The target here is a universal stress protein from an alphaproteobacterium, and the chain shown may be only one domain of it: MSDELYVVGYDGEHKRAIEHAAEQAARAGAALHIVHVIEWSPYRFLTPQELEERHKRRTEESTRAETEVIAPVLEEMKSRGITATGEIRYGNVVELLAEIAQKRRASAIIMGRSGGSSFGGRIFGSAAMGLAQVSPVPVTIVP

The binder is a 65-residue minibinder, and its starting sequence was: EREEEEERRREERLRELRERMRERLRKLLKSGSEIITVFFNRKKMKIYIYTRGFGGEEEEEEEIQ

Backbone model:
């Protein structure tokens, strides 16, 4: 078993990125740390009541993501003999993935190209492009 | 002071290097068919980009400096 760790940014839908990460981990004997980021978009001013309701919804969203996104992918990795851990974070995907990779001393970050760009083709892969600029390790982008 | 000027020049080179990286990555991501691995080596002031097609074993390696 290798000491090597790859961080995988996983949106719950981009299965080719997970499949690529699993293939690379199996070849290298590396472990995966699979991160699902729930992006918090800047909102207009929120009333205190709206803020409280959002906090409650964040807890519900995190619980649902654990059950529907993280747990299933960890079971899939286990069935394939790949050592994997997972976590769910709220925030900016670029900042969080770079931070997690550094703290865990990962040797690489793997992620999918954004499938749903808000601004059309001009910003395809904007998270991946931002991550490439700040990442302390190589970033692999899977179409 | 001289150390401040050297740091300013280094930051400017890093900014230019990031801009070139962004331009190249934008083109590669727009084409949408290859697995891309990018590494920004700040110590060497170089960016390495590797591309690989899903159906092929060929890798292309390029260096931005």

The structures and the effects on binding described here were all computed, not measured, and any of them could be wrong.

In the starting model, the binder laid one long helix and the strand after it against the target. From the helix, Met21 and Arg22 reached target Ala132, Gln133 and Met129, with Arg22 also hydrogen-bonded to Gln133. Leu25 sat on Met129, and Leu29, near the helix end, covered Arg113 and Ile141. The first strand, Ile35 to Phe39, ran along the target's edge strand, pairing backbone to backbone at Ile141 and Val139, while Phe39 rested on Val137 and Pro138. Farther along, Arg42 hydrogen-bonded to the backbone of Gln133, Phe54 lay against Arg16 and Pro143, and Arg52 sat near target Arg27, which has the same charge. Each step below was made on the best design so far and compared with it.

The first step combined three substitutions: Ser33 to Ala, Thr37 to Ile and Phe39 to Leu. Ser33, in the loop after the helix, only grazed target Pro143. On the first strand, Thr37 hydrogen-bonded to Thr140, and Phe39 covered Val137 and Pro138. Predicted affinity decreased, so none of the three was kept. Leu39 still reached both of its neighbors, but Ile37 could only lie against Thr140. The lost hydrogen bond may have contributed, though the three changes can't be separated.

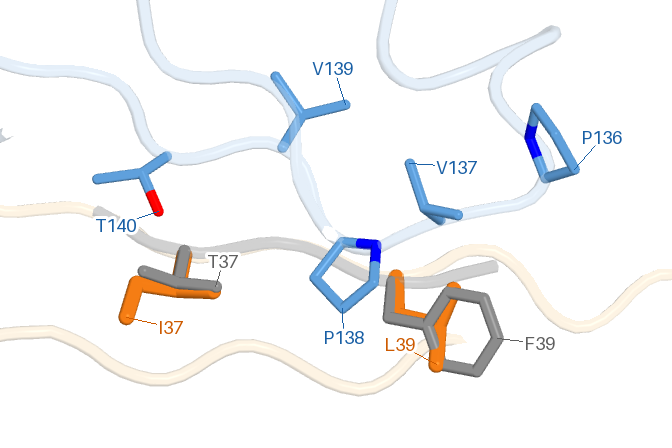
Thr37 to Ile and Phe39 to Leu on the binder's first strand, with the old side chains in gray, the new ones in orange and target residues Val137, Pro138 and Thr140 among those in blue. These views use one predicted model apiece and draw its polar contacts as dashes; the text counts only contacts that most of the models share.

The next step changed Gly32 to Asp in the same loop. Glycine has no side chain, and this one made only slight contact with target Arg113 and Pro143. Predicted affinity increased, and Asp32 was carried forward. It formed a salt bridge with Arg113, and the backbone of neighboring Ser31 now hydrogen-bonded to that arginine too. Pairing a negative side chain with a positive one is the likely reason.

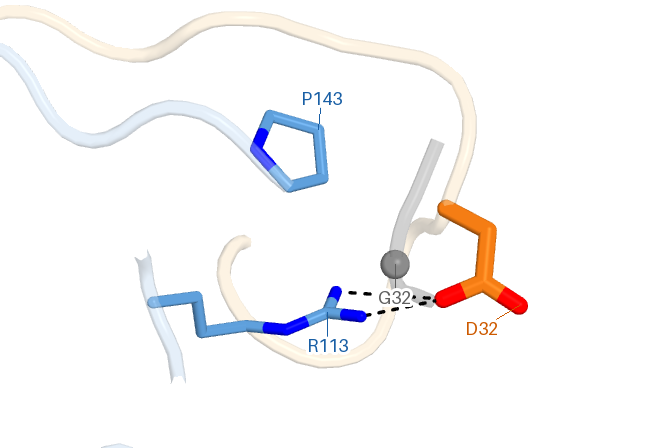
Gly32 to Asp in the loop after the helix, near target Arg113 and Pro143.

Arg26 to Lys came next, on the helix, where the arginine lay against target Met129. Predicted affinity was essentially unchanged, and arginine stayed. Lys26 kept the contact with Met129. The two side chains are both long and positively charged, which probably explains why the swap mattered so little.

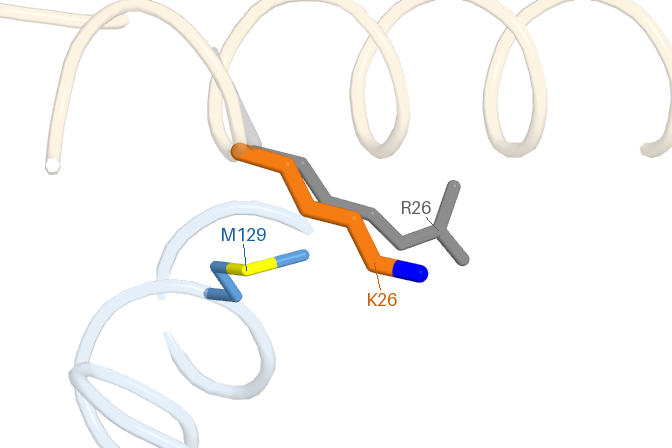
Arg26 to Lys on the binder's helix, beside target Met129.

Another step joined Val38 to Ala, Lys44 to Ile and Phe54 to Leu. Val38, mid-strand, touched target Ala132 and paired through its backbone with Val139. Lys44, in a loop, had no steady contact, and Phe54, in a later loop, reached Arg16, Val142 and Pro143. The model gave decreased predicted affinity, and all three were dropped. Ala38 kept the backbone pairing but lost Ala132, while Leu54 held only Pro143. Less nonpolar surface was buried at both places, a plausible cause, though the blame can't be divided.

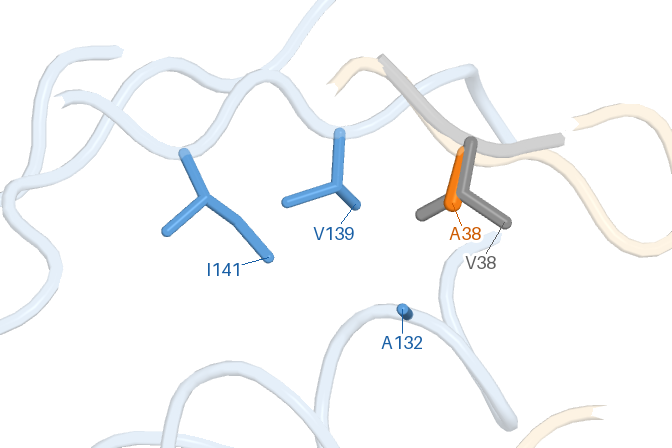
Val38 to Ala on the first strand, with target Ala132, Val139 and Ile141.

Three substitutions were then made together: Leu29 to Met, Ser31 to Asp and Val38 to Ala. Leu29 covered target Arg113 and Ile141, and its backbone hydrogen-bonded to Arg113, as did that of Ser31. Val38 again touched Ala132. Predicted affinity decreased, and the best design so far stood. Met29 gained Gly125 and Met129, but Asp31 lost the backbone hydrogen bond and Ala38 lost Ala132. Those losses may have outweighed the gain, although the step doesn't show which substitution was responsible.

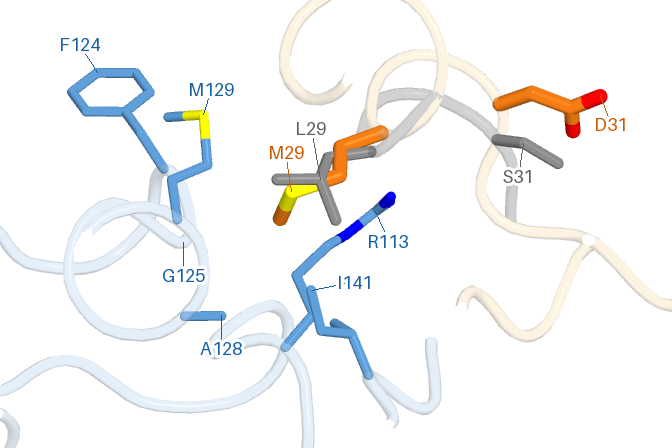
Leu29 to Met and Ser31 to Asp at the end of the helix, around target Arg113, Met129 and Ile141.

Arg52 to Gln tested the second strand, where the binder's arginine sat close to target Arg27. With the positive charge gone, predicted affinity stayed about level, and the change was not adopted. Gln52 made only light contact with His20. The nearness of two like charges was probably not costing much here.

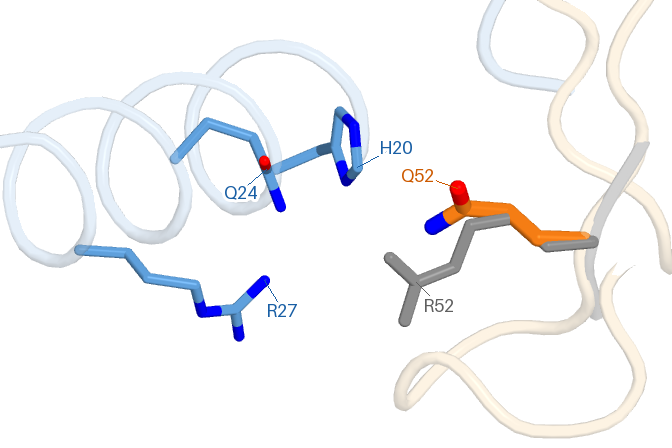
Arg52 to Gln on the second strand, near target His20, Gln24 and Arg27.

The following step brought together Leu29 to Phe, Thr37 to Ser and Phe39 to Trp. At the time, Leu29 lay on target Arg113 and Ile141, Thr37 hydrogen-bonded to Thr140, and Phe39 covered Val137 and Pro138. There was no clear change in predicted affinity, and the earlier residues remained. Phe29 spread over more of the target, adding Phe124, Gly125, Ala128 and Met129. Ser37 kept its hydrogen bond, and Trp39 its two neighbors. Each replacement preserved the main character of the old side chain, which fits the flat result, but opposing effects could also have canceled.

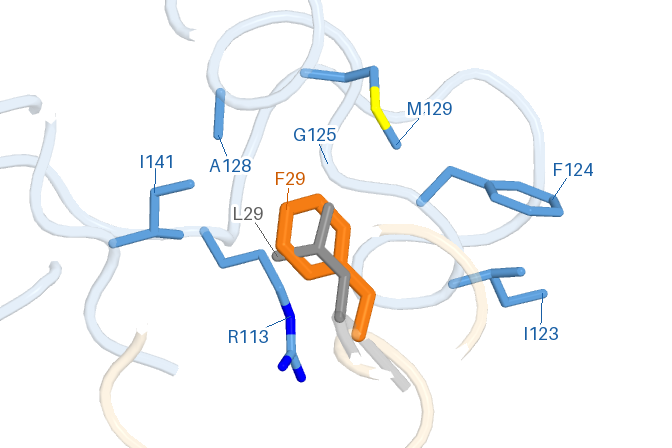
Leu29 to Phe at the end of the helix, among target Arg113, Phe124, Met129 and Ile141.

Next, Arg22 to Leu, Val38 to Tyr and Arg52 to Gly were tried as a set. Arg22 lay on target Met129 and Gln133 and hydrogen-bonded to Gln133. Val38 touched Ala132, and Arg52 was near Arg27. Predicted affinity decreased sharply, and the set was rejected. Leu22 kept its packing but not its hydrogen bond. Tyr38 actually gained contacts, with Ala128, Val139 and Ile141, plus a hydrogen bond to the backbone of Ala128. Its bulk may have strained the fit, since Met21 and Phe54 each lost contacts, but the three effects are tangled.

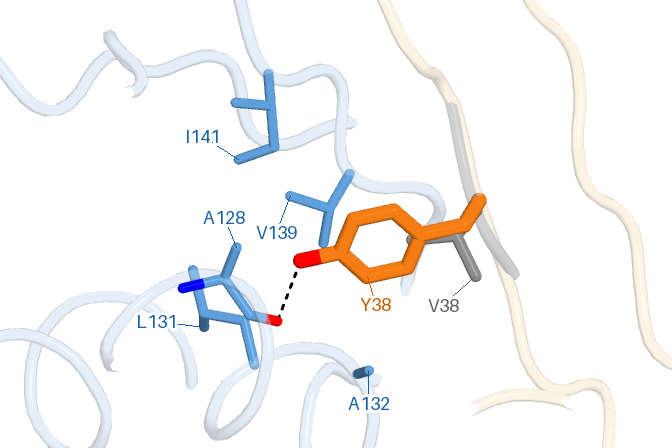
Val38 to Tyr on the first strand, facing target Ala128, Ala132, Val139 and Ile141.

Gly53 to Ser followed, in the loop beside Phe54. The glycine had no steady contact with the target. Predicted affinity hardly moved, and glycine was retained. Ser53 made no steady contact either, so a small polar side chain pointing away from the interface would be expected to matter little.

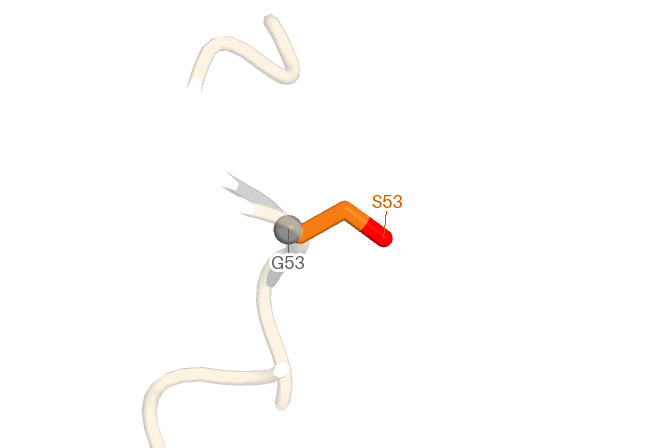
Gly53 to Ser in the loop beside Phe54, with no target residue close enough to be drawn.

Leu29 to Thr was a single substitution at the helix end, where leucine touched target Arg113 and Ile141. Predicted affinity decreased, so leucine stayed. Thr29 kept the backbone hydrogen bond to Arg113 and found Phe124, but let go of Ile141. Threonine is shorter and more polar, which likely made it a poorer cover for this nonpolar patch.

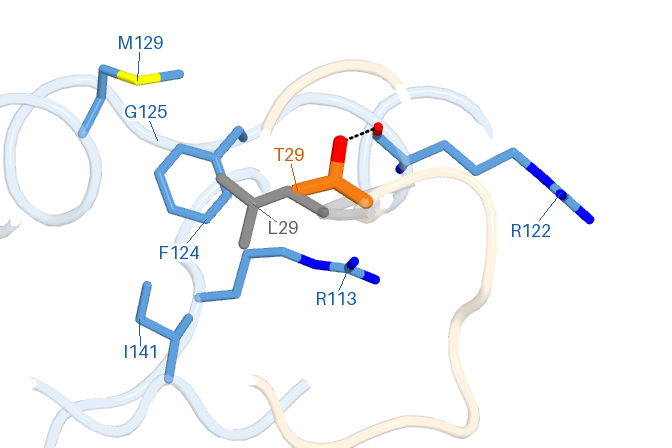
Leu29 to Thr at the end of the helix, near target Arg113, Phe124 and Ile141.

Ile35 to Leu was also tested alone, at the start of the first strand. Ile35 lay against target His20 and Val142. The swap decreased predicted affinity and was not carried forward. Leu35 still touched His20 but traded Val142 for Thr140. Since the two side chains are equally greasy and similar in size, the difference in shape is the likelier culprit.

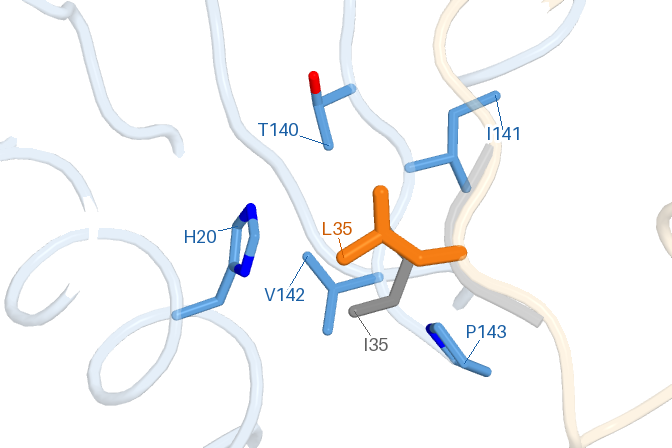
Ile35 to Leu at the start of the first strand, near target His20, Thr140 and Val142.

The step after that was Phe54 to Met, in the loop where phenylalanine reached target Arg16, Val142 and Pro143. Predicted affinity came out about the same, and phenylalanine was kept. Met54 held on to Pro143 but lost the other two. Methionine is also large and nonpolar, which may have been enough at this spot.

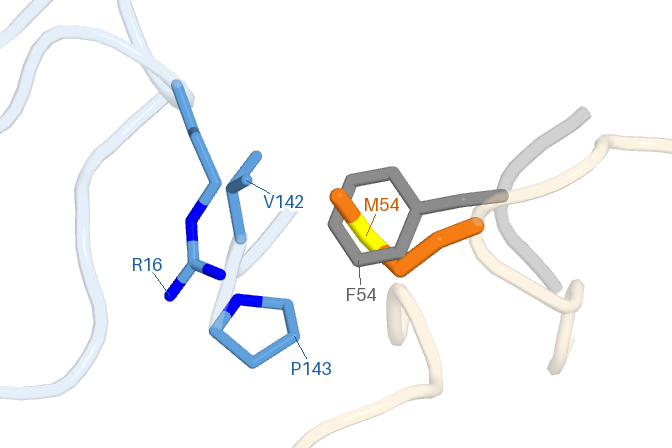
Phe54 to Met in the later loop, by target Arg16, Val142 and Pro143.

Ile36 to Gly was then tried on the first strand. Ile36 met the target only through its backbone, which paired with that of Ile141. Predicted affinity decreased greatly, and isoleucine remained. The pairing with Ile141 was still modelled, so the listed contacts don't explain the drop. Glycine makes a chain more flexible, and a less steady strand is one possible reason.

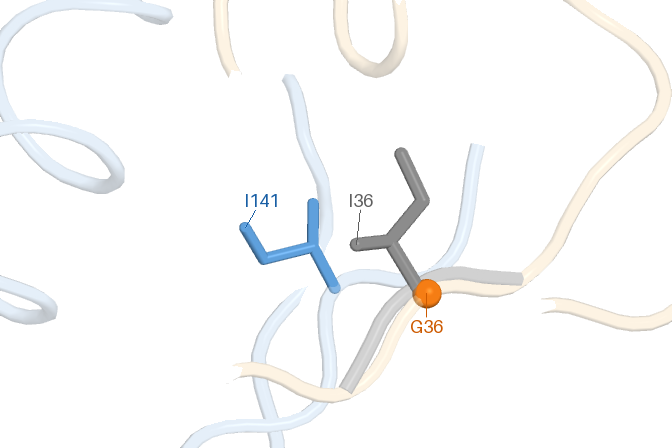
Ile36 to Gly on the first strand, next to target Ile141.

Glu19 to Arg, Leu29 to Met and Glu61 to Arg were made together. Glu19, on the helix, and Glu61, on the third strand, had no steady contact with the target. Leu29 covered Arg113 and Ile141. Predicted affinity increased, and all three substitutions were carried into the best design so far. Met29 kept its old neighbors and added Met129, while neither new arginine made a steady contact. Methionine's long, flexible, nonpolar side chain may have helped, but no step isolated it from the two charge reversals.

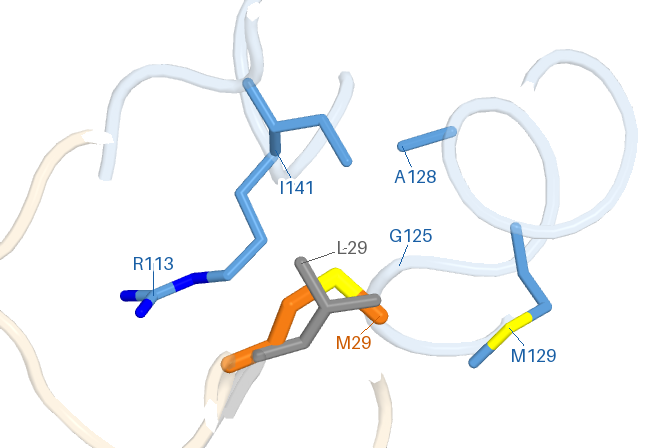
Leu29 to Met at the end of the helix, with target Arg113, Met129 and Ile141.

Met21 to Leu came next, on the helix, where methionine lay over target Ala132 and Gln133. Predicted affinity showed no real change, and methionine stayed. Leu21 covered the same two residues, and Arg42 picked up a hydrogen bond to the backbone of Val134. Similar size and greasiness probably made the two interchangeable.

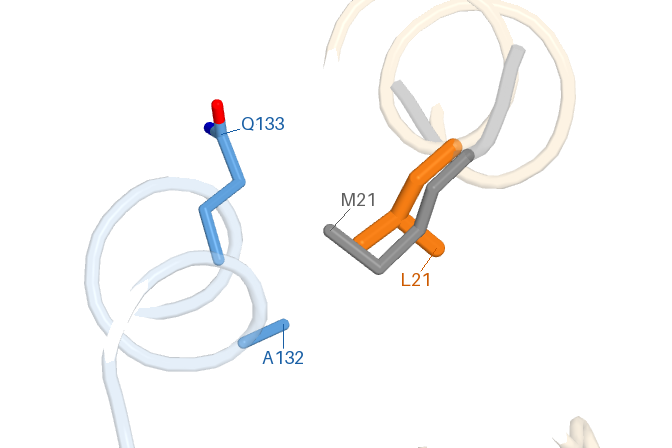
Met21 to Leu on the helix, over target Ala132 and Gln133.

At position 29 again, Met29 to His replaced a residue touching target Arg113, Met129 and Ile141. Predicted affinity decreased, and methionine was kept. His29 hydrogen-bonded to the backbone of Arg122 and touched Phe124, and Asp32 now formed a salt bridge with Arg122. Even so, Met129 and Ile141 were lost. The more polar ring was probably a weaker match for those nonpolar neighbors.

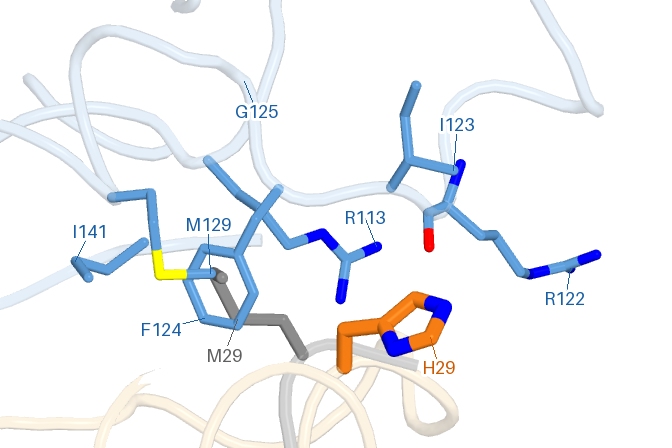
Met29 to His at the end of the helix, among target Arg113, Arg122, Met129 and Ile141.

Arg26 to Lys, Val38 to Ala and Arg52 to Phe formed another combined step. Arg26 made slight contact with target Met129, Val38 touched Ala132, and Arg52 sat near Arg27. Predicted affinity decreased, and the three were set aside. Lys26 behaved much like arginine, Ala38 lost Ala132, and Phe52 found no steady contact. The smaller side chain at 38 may have played a part, but so may the exposed aromatic ring at 52.

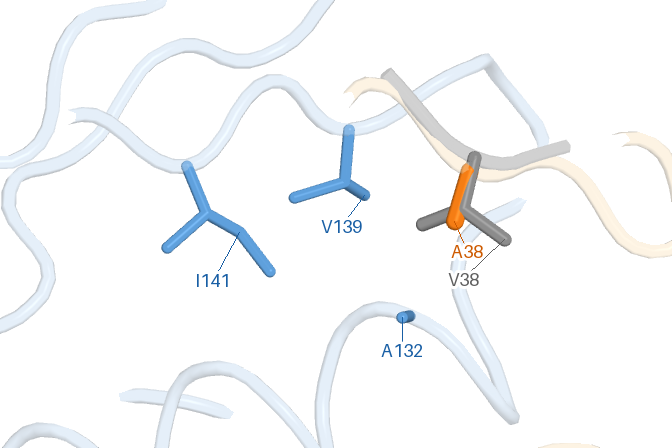
Val38 to Ala on the first strand, near target Ala132, Val139 and Ile141.

A further step made Glu34 to Tyr, Val38 to Phe and Arg52 to Trp. Glu34, just before the first strand, grazed target Ile141 and Pro143. Val38 and Arg52 had the same surroundings as before. Predicted affinity decreased severely, and nothing was kept. Phe38 gained Ala128, Leu131, Val139 and Ile141, yet Arg22 lost its contact and hydrogen bond with Gln133. Crowding by the large ring is a reasonable guess, with the other two substitutions also under suspicion.

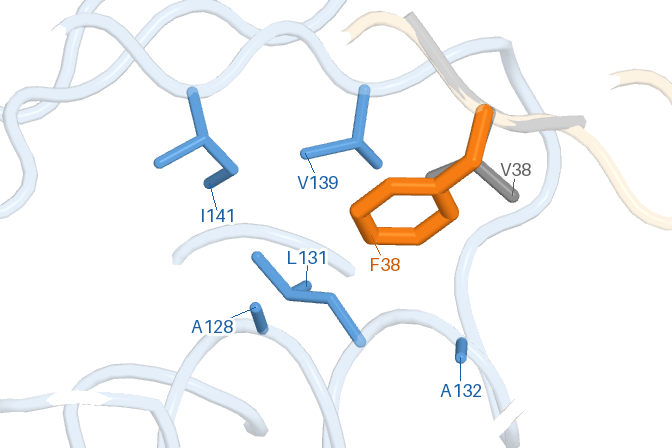
Val38 to Phe on the first strand, facing target Ala128, Leu131, Ala132 and Ile141.

Glu11 to Arg, Glu34 to Val and Val38 to Ala were also combined. Glu11, on the helix, was clear of the target, Glu34 grazed Ile141 and Pro143, and Val38 touched Ala132. Predicted affinity was roughly unchanged, and the best design so far was left as it was. Arg11 made no steady contact, Val34 grazed the same two residues, and Ala38 lost Ala132 but kept its backbone pairing. Either that loss was minor or a companion offset it.

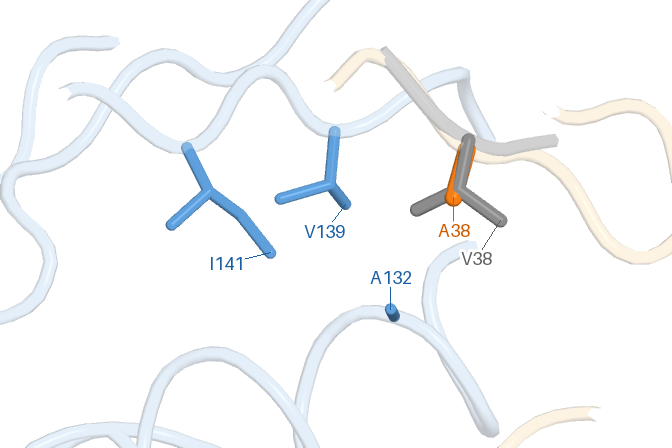
Val38 to Ala on the first strand, with target Ala132, Val139 and Ile141.

The best design overall carried Gly32 to Asp, together with Glu19 to Arg, Leu29 to Met and Glu61 to Arg, and its predicted affinity was higher than that of the start: EREEEEERRREERLRELRRRMRERLRKLMKSDSEIITVFFNRKKMKIYIYTRGFGGEEEEREEIQ

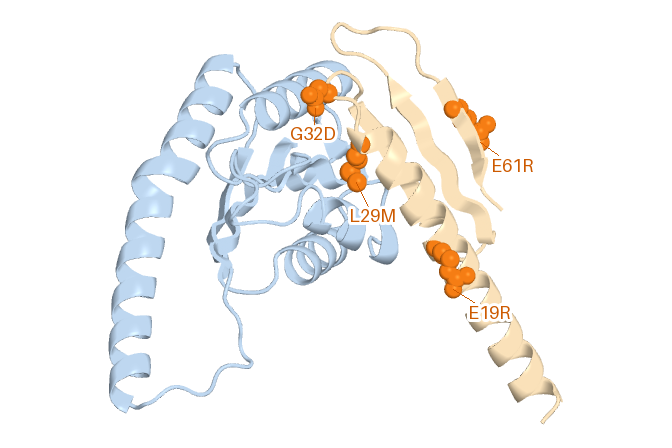
The whole final complex, with the target in pale blue, the binder in pale orange and the side chains that differ from the start as orange spheres.

Taken together, the predictions favored a binder that met target Arg113 with a negative charge and covered the nonpolar surface beside it. Asp32 gave the clearest gain, because it was tested alone. Position 29 called for a sizable nonpolar side chain: threonine and histidine each lowered predicted affinity on their own, while methionine was part of a gain and phenylalanine part of a neutral set.

Along the first strand, position 35 favored isoleucine over leucine, and position 36 should not be glycine, even though its side chain made no listed contact. Position 37 seemed to suit a small side chain that can hydrogen-bond to target Thr140, and position 39 a large nonpolar one over Val137 and Pro138, though both were changed only in company. Valine remained the safest choice at 38. Alanine there ranged from neutral to harmful, and the bulky aromatics appeared only in the sets that fell hardest, despite adding contacts.

On the helix, position 21 accepted either methionine or leucine against Ala132 and Gln133, and position 26 accepted either long, positive side chain near Met129. Arg22 looked worth keeping for its hydrogen bond to Gln133, though its loss was never tested alone. Position 54 tolerated methionine in place of phenylalanine. Removing the charge at 52 brought no gain, and the sets that put glycine or a large aromatic there all did worse, for reasons that remain unresolved. More contacts did not reliably mean higher predicted affinity: the predictions favored side chains whose size and polarity matched their neighbors.